The target is a PepSY domain-containing protein from the Bacteroidota/Chlorobiota group.

Target sequence: MLDVKEATQVALSYFEDLYGEDAFSNVLLEEVEREEEDDTPYWLITIGFTETESEGPMGSLASNRRYKRFKVDAETGEVLSMKIRSVKNA

Starting nanobody, numbered sequentially along the chain: EVQLVESGGGTVQPGGSLRLSCEVSGTGVTILLYGWDRQAPGKQRELVATIVGDSKTFYADSVKGRFAISRDKDKNTVYLEMNNLKPEDTAVYYCDVLWRRRGSTRIHESWGQGTQVTVSS

All structures and outcomes here are computed predictions of the binding interface, not measurements.

F58, in the binder's CDR2, rests against the target's V4, V32 and W43. Is the F58→M variant predicted to retain, exceed or fall short of the binding of the template, the best design so far? It retains it, and the starting design remains the template. Methionine keeps the contacts with target V32 and W43 and trades V4 for E33. A long, flexible nonpolar side chain can apparently stand in for the ring on this greasy patch.

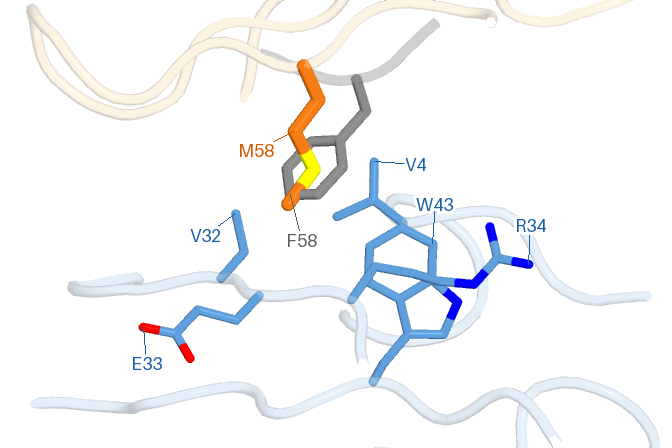
F58→M beside target V4, V32, E33 and W43, with the old side chain in gray, the new one in orange and target residues in blue. Each close-up shows one of several predicted models, with close polar atoms joined by dashes; a bond that most other predictions lack is treated as absent in the text.

Binder D96, in CDR3, forms a salt bridge with K5 on the target's helix. True or false: the D96→E variant and the template are predicted to bind about equally? True, and the template stays. Glutamate keeps the negative charge on a longer arm, but the model cannot place this variant reliably, so it is uncertain whether the salt bridge survives.

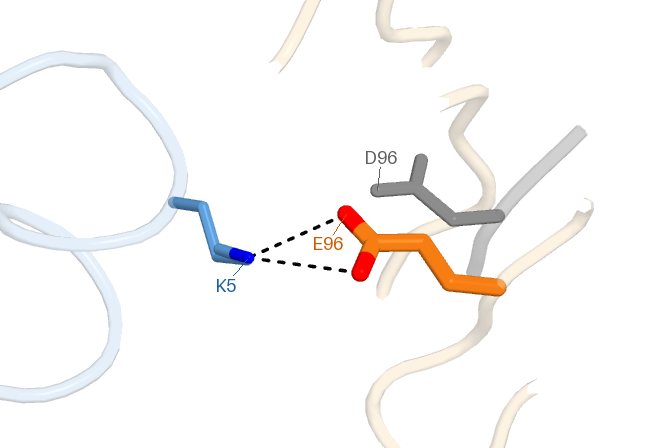
D96→E near target K5.

The binder's T30, in CDR1, only grazes target L28, while its E109, in CDR3, pairs with the charge of target K5. After T30→S/E109→D, how well is the binder predicted to bind? Probably about as well as before, and neither change is kept. S30 has no consistent contact with the target, and D109 still forms the salt bridge. There seems to be little to lose at position 30, and the shorter acid can still reach the lysine.

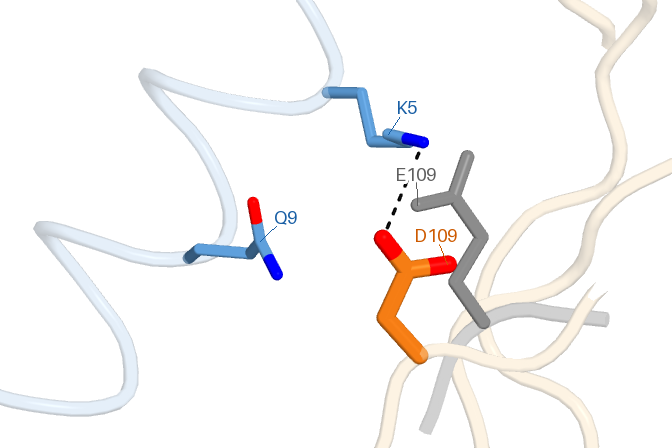
E109→D with target K5 and Q9.

R100, in the binder's CDR3, lies against target V27 and hydrogen-bonds to its backbone. Would you expect R100→Q to destabilise the complex? No, predicted stability stays about the same, and the template is unchanged. Glutamine still touches V27 but loses the hydrogen bond, which suggests that neither that bond nor arginine's charge contributes much overall.

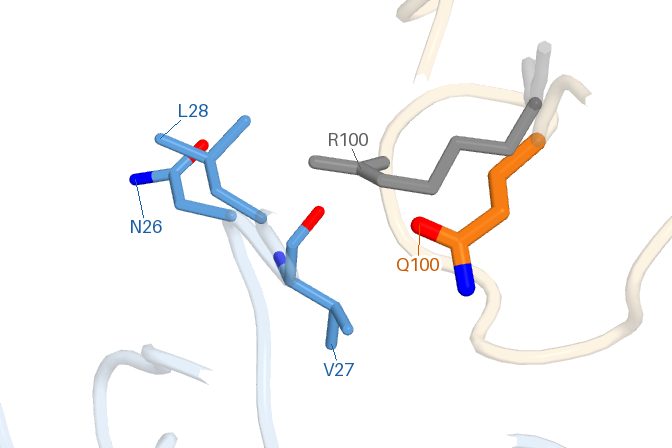
R100→Q alongside target N26, V27 and L28.

Binder L33, in CDR1, leans on target K5, and binder L98, in CDR3, covers K5, T8 and Q9 of the target helix. Does L33→D/L98→Y retain, exceed or fall short of the template's predicted binding? It falls short and is set aside. The model finds no dependable binding arrangement. Aspartate may be costly to bury even near a lysine, and tyrosine may be too bulky, but the two effects cannot be separated.

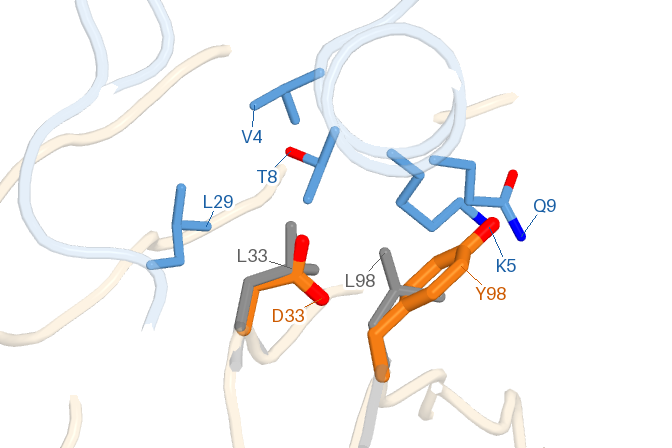
L33→D/L98→Y laid onto the earlier design's pose, with target V4, K5, T8, Q9 and L29.

Suppose binder L98, lying across target K5, T8 and Q9, is changed on its own. Is it true that the L98→N variant and the template are expected to bind about equally? No, the variant is predicted to bind worse, and leucine stays. Its position on the target is uncertain. Although these target residues are polar, their side chains offer carbon surface to lie against, and a small amide probably covers it less well than leucine does.

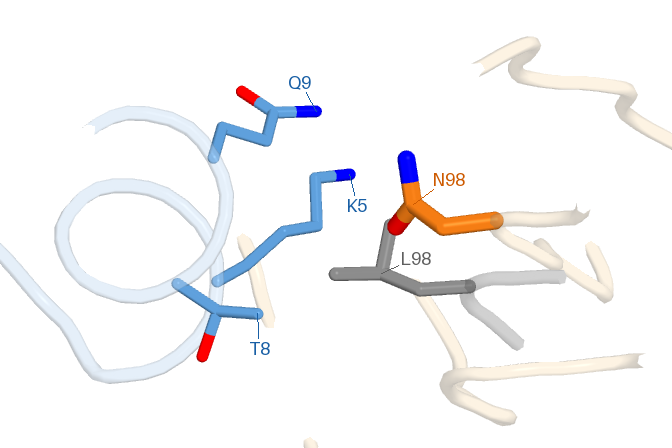
L98→N with target K5, T8 and Q9.

Binder L33 touches target K5, and binder K56, in CDR2, makes a salt bridge with target E33. How well should the binder bind after L33→D/K56→P? Probably less well than before, so the template stands. Again the modelled complex is unreliable. Both variants carrying D33 fare worse, which casts suspicion on that acid without isolating it. Proline also removes a positive charge and restricts the backbone, and could account for the loss here.

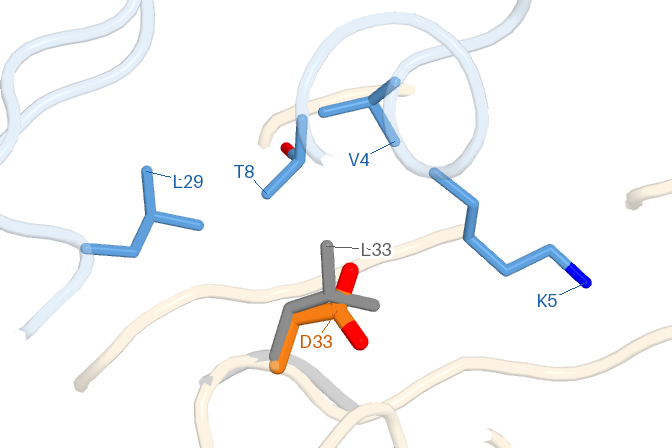
L33→D in the variant laid onto the earlier design's pose, with target V4, K5, T8 and L29.

V52, in the binder's CDR2, nestles against the target's strand residues L29 and V32. Would you expect V52→R to destabilise the complex? Yes, it is likely destabilised, and valine is kept. The prediction does not settle on a clear binding mode. A long, charged side chain is plausibly a poor fit where a compact one meets nonpolar neighbours.

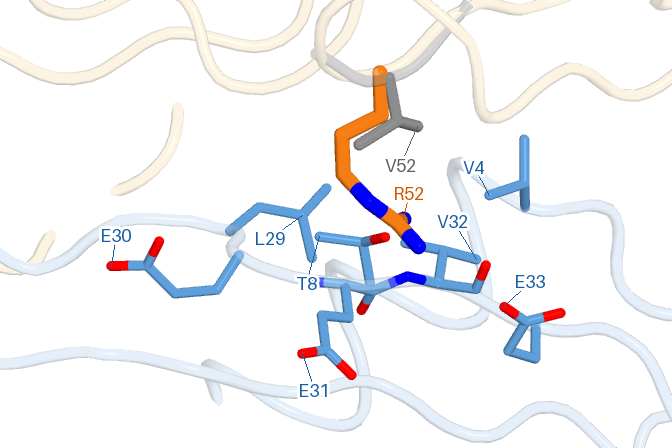
V52→R laid onto the earlier design's pose, with target V4, T8 and L29 through E33.

Binder R100 touches target V27 and donates a hydrogen bond to its backbone. Is R100→L predicted to retain, exceed or fall short of the template's binding? It exceeds it, and this variant becomes the template. Leucine keeps the contact with V27 and gives up the hydrogen bond. Elsewhere, binder R106 gains a salt bridge with target E16, binder L33 reaches T8, and binder E109 sits closer against K5. Since glutamine also loses the bond yet brings no gain, the benefit probably comes from putting a nonpolar side chain against valine, perhaps helped by the loop settling differently.

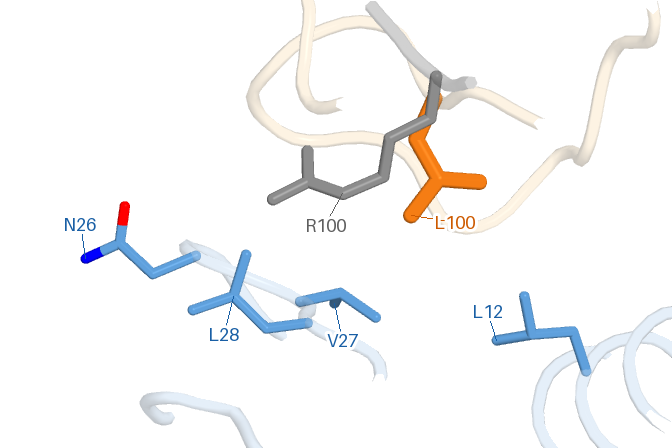
R100→L among target L12, N26, V27 and L28.

In this template, binder E109 both lies against target K5 and forms a salt bridge with it. True or false: the E109→D variant is predicted to bind about as well? True, and the change is not adopted. Aspartate preserves both interactions, so the length of the acid seems to matter little here.

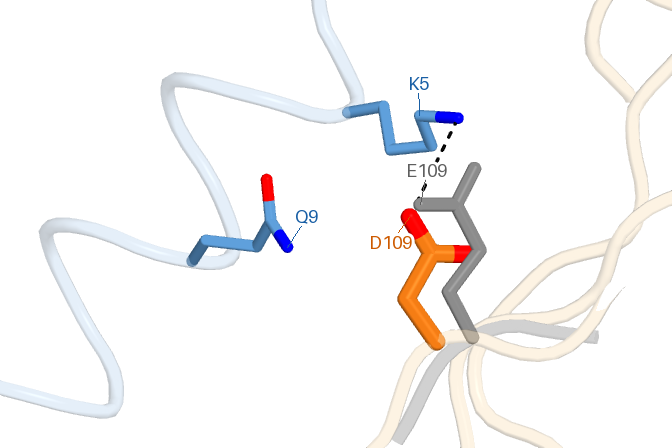
E109→D beside target K5 and Q9.

The binder's L32, in CDR1, sits against target L28. After L32→Q, how well is the binder expected to bind? Probably better than before, and Q32 is carried forward in the new template. Glutamine still touches L28 and adds hydrogen bonds to the backbone of target V27 and L29. Nearby contacts shift: binder L33 trades T8 and L29 for V4, binder T105 gains contact with E21, and binder I107 leaves Q9. The likely reason for the gain is that the target's backbone offers polar groups here, which an amide can pair with and leucine cannot.

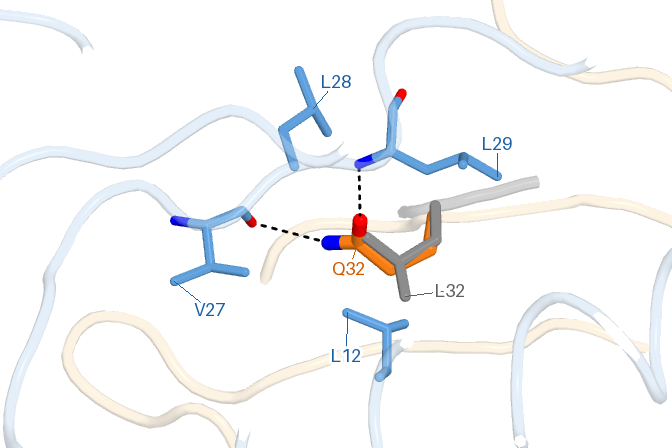
L32→Q with target L12, V27, L28 and L29.

Binder K56 forms its salt bridge with target E33, while binder G103, in CDR3, only brushes the target loop at E21, D22 and F24. Would you expect K56→S/G103→T to destabilise the complex? No, its stability likely stays the same, and the template is retained. S56 loses the salt bridge and just skims target V32, while T103 remains in light contact with the loop, now including S25. Binder T30 and R102 gain hydrogen bonds to the backbone of target V27 and N26 respectively, and binder I107 returns to Q9. Either the salt bridge is dispensable or these gains offset its loss.

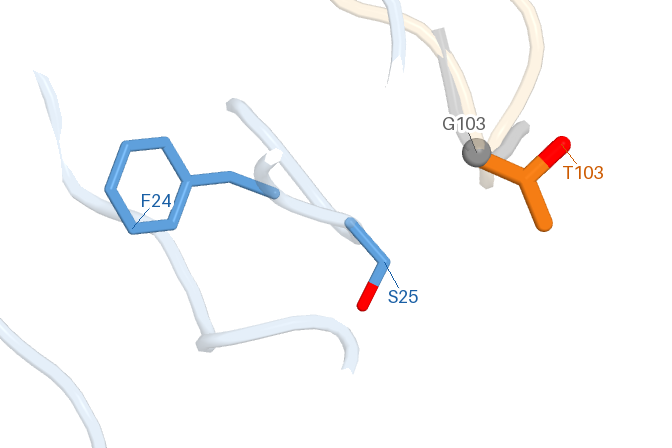
G103→T near target F24 and S25.

T105, in the binder's CDR3, touches target F15, E16 and E21 and hydrogen-bonds to the backbone of G20 and E21. Its own backbone also bonds to that of E21. Does T105→L retain, exceed or fall short of the template's predicted binding? It retains it, so threonine stays. Leucine keeps the bond between backbones and extends to target F24 and V27, but has no hydroxyl to make the other bonds. Added nonpolar contact may roughly balance the lost polar interactions.

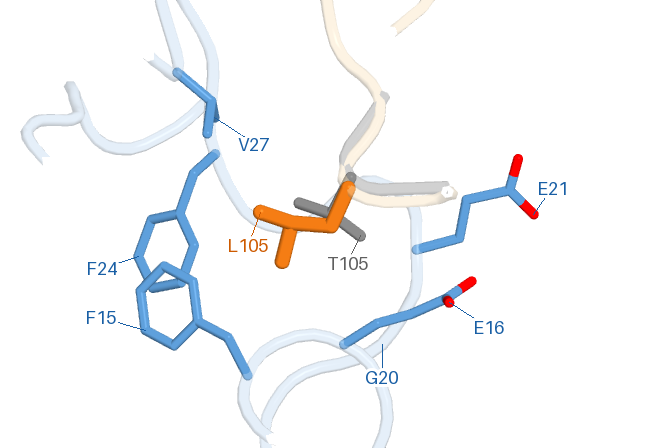
T105→L with target F15, E16, G20, E21, F24 and V27.

Binder T105 is hydrogen-bonded to target G20 and E21 beside F15 and E16, and binder E109 is paired with target K5. Is it true that the T105→I/E109→Y variant and the template are predicted to bind about equally? No, the variant is predicted to bind better, and both changes enter the template. I105 contacts target F15, E16, G20, E21 and V27 and keeps the backbone bond to E21. Y109 replaces the salt bridge with a hydrogen bond to K5. Binder I107 regains Q9, while binder L33 loses V4. Isoleucine may fill the space well while preserving threonine's branched shape, and K5 may have acid enough in binder D37 and D96, but neither change can be credited alone.

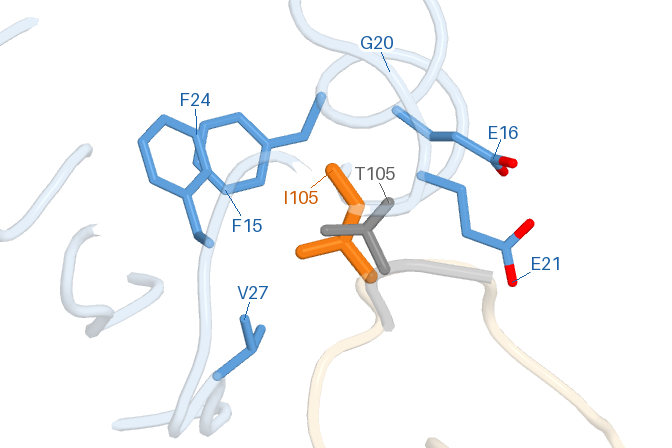
T105→I with target F15, E16, G20, E21, F24 and V27.

Binder F58 covers target V4, V32 and W43, and binder D96 bridges to target K5. What happens to predicted binding after F58→L/D96→E? It is probably much weaker than before, and both changes are dropped. L58 no longer reaches V32, though E96 keeps the salt bridge and lies against K5. Binder L33 regains V4, but binder K56 loses its bridge to E33, L98 loses Q9, and I105 loses its backbone bond to E21. Such scattered losses suggest that the whole binder shifts. D96→E alone looks neutral on the starting design, which points toward the leucine, but that uncertain result on a different template cannot settle it.

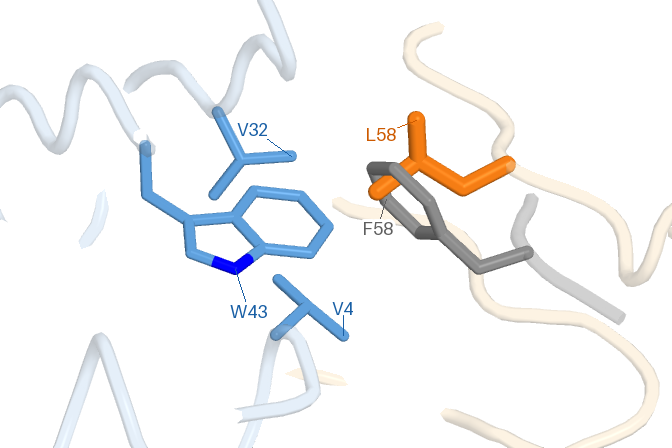
F58→L with target V4, V32 and W43.

S104, in the binder's CDR3, touches target E21 and hydrogen-bonds to it. Would you expect S104→P to destabilise the complex? Yes, the predicted destabilisation is large, and serine stays. Proline still touches E21 but makes no hydrogen bond. Binder I105 and R106 both lose side-chain packing against E21, and R106 also loses it against E16. Proline's ring restricts the backbone and removes its NH, so it may distort this whole stretch of the loop.

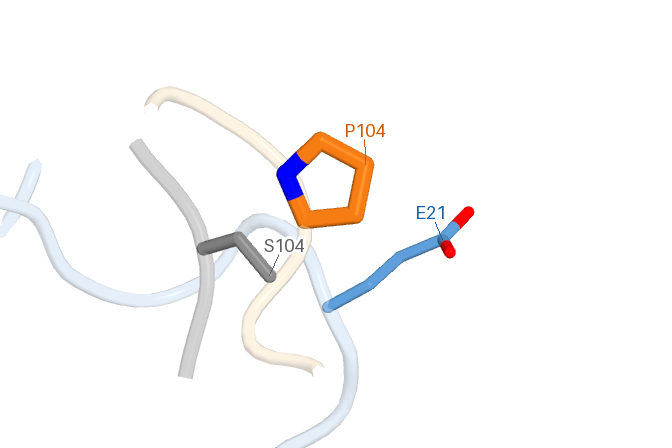
S104→P next to target E21.

Binder L98 spans K5, T8 and Q9 on the target helix. Is L98→I predicted to retain, exceed or fall short of the template's binding? It falls far short, and the template is unchanged. Isoleucine touches the same residues, and binder I107 even gains target S13, so the contacts do not explain the drop. With asparagine also faring worse, this position may need leucine's particular shape as well as its nonpolar character.

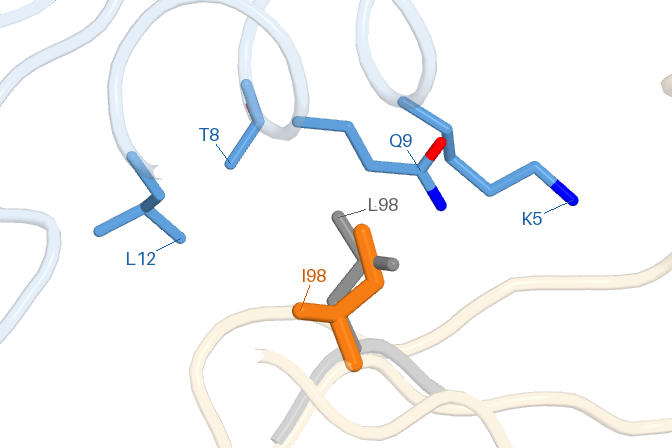
L98→I with target K5, T8, Q9 and L12.

Binder S104 hydrogen-bonds to target E21, and binder I105 sits among target F15, E16, G20, E21 and V27. True or false: the S104→I/I105→L variant and the template are expected to bind about equally? True, and the template is kept. I104 touches E21 without a hydrogen bond, L105 loses G20 but keeps the backbone bond to E21, and binder R106 no longer lies closely against E21. Serine's hydrogen bond thus appears dispensable, at least in this pairing, which favors a backbone explanation for proline's effect.

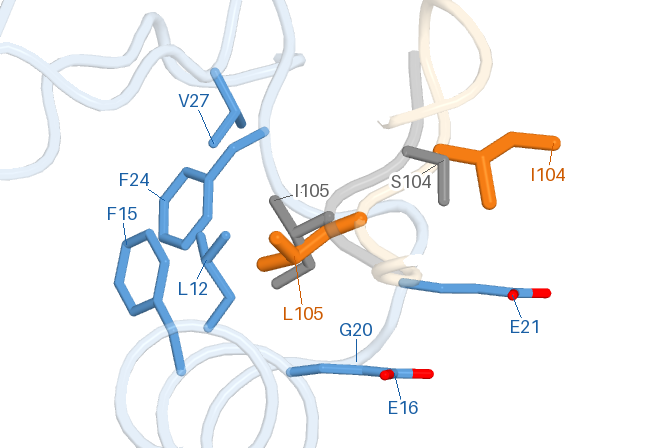
S104→I/I105→L with target L12, F15, E16, G20, E21, F24 and V27.

R106, in the binder's CDR3, lies against target E16 and E21 and forms salt bridges with both. After R106→Q, how well is the binder predicted to bind? Probably far less well than before, so arginine stays. Glutamine makes only glancing contact with E16. Binder S104 also loses its hydrogen bond to E21, as does the backbone of binder I105. Arginine's charge and reach probably hold this part of CDR3 against the acidic patch.

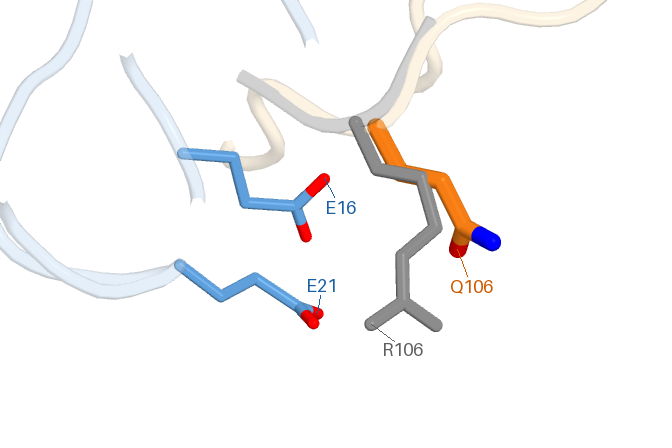
R106→Q with target E16 and E21.

The best design overall carries L32→Q/R100→L/T105→I/E109→Y. It is predicted to bind far better than the starting nanobody, and its interface is modelled with confidence.

Final sequence: EVQLVESGGGTVQPGGSLRLSCEVSGTGVTIQLYGWDRQAPGKQRELVATIVGDSKTFYADSVKGRFAISRDKDKNTVYLEMNNLKPEDTAVYYCDVLWLRRGSIRIHYSWGQGTQVTVSS

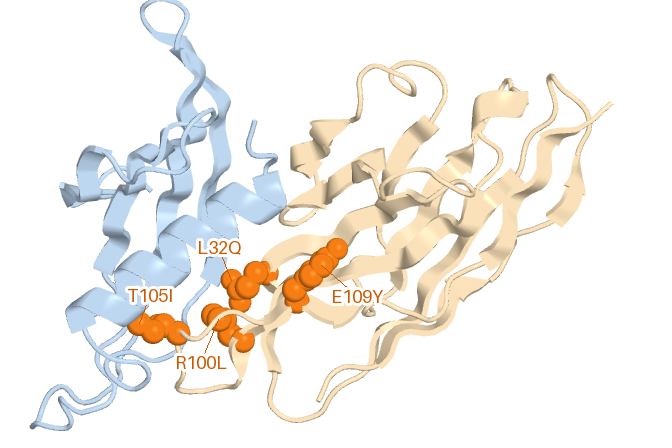
The whole final complex, with the target in pale blue, the binder in pale orange and the side chains that differ from the start as orange spheres.

What, then, does this target want from a binder? Along its helix, the predictions favor leucine at binder position 98, over target K5, T8 and Q9, with binder L33 and I107 alongside. Target K5 is met by the acids D37 and D96, while binder position 109 accommodates either acid or, together with I105, tyrosine.

By the target's strands, they favor a compact nonpolar residue at binder position 52 and phenylalanine or methionine at 58. Around target V27 and L29, they favor a pairing of chemistries: leucine at binder position 100 for the nonpolar surface, and glutamine at 32 for the backbone.

Where the helix gives way to a loop, they favor arginine at binder position 106 for target E16 and E21, and isoleucine or leucine at 105 with its backbone bonded to E21. Binder positions 30, 56 and 103 appear more forgiving.

The changes to avoid, by these predictions, are asparagine or even isoleucine at binder position 98, arginine at 52, proline at 104 and glutamine at 106. L33→D/L98→Y, L33→D/K56→P and F58→L/D96→E are also disfavored, though only as pairs.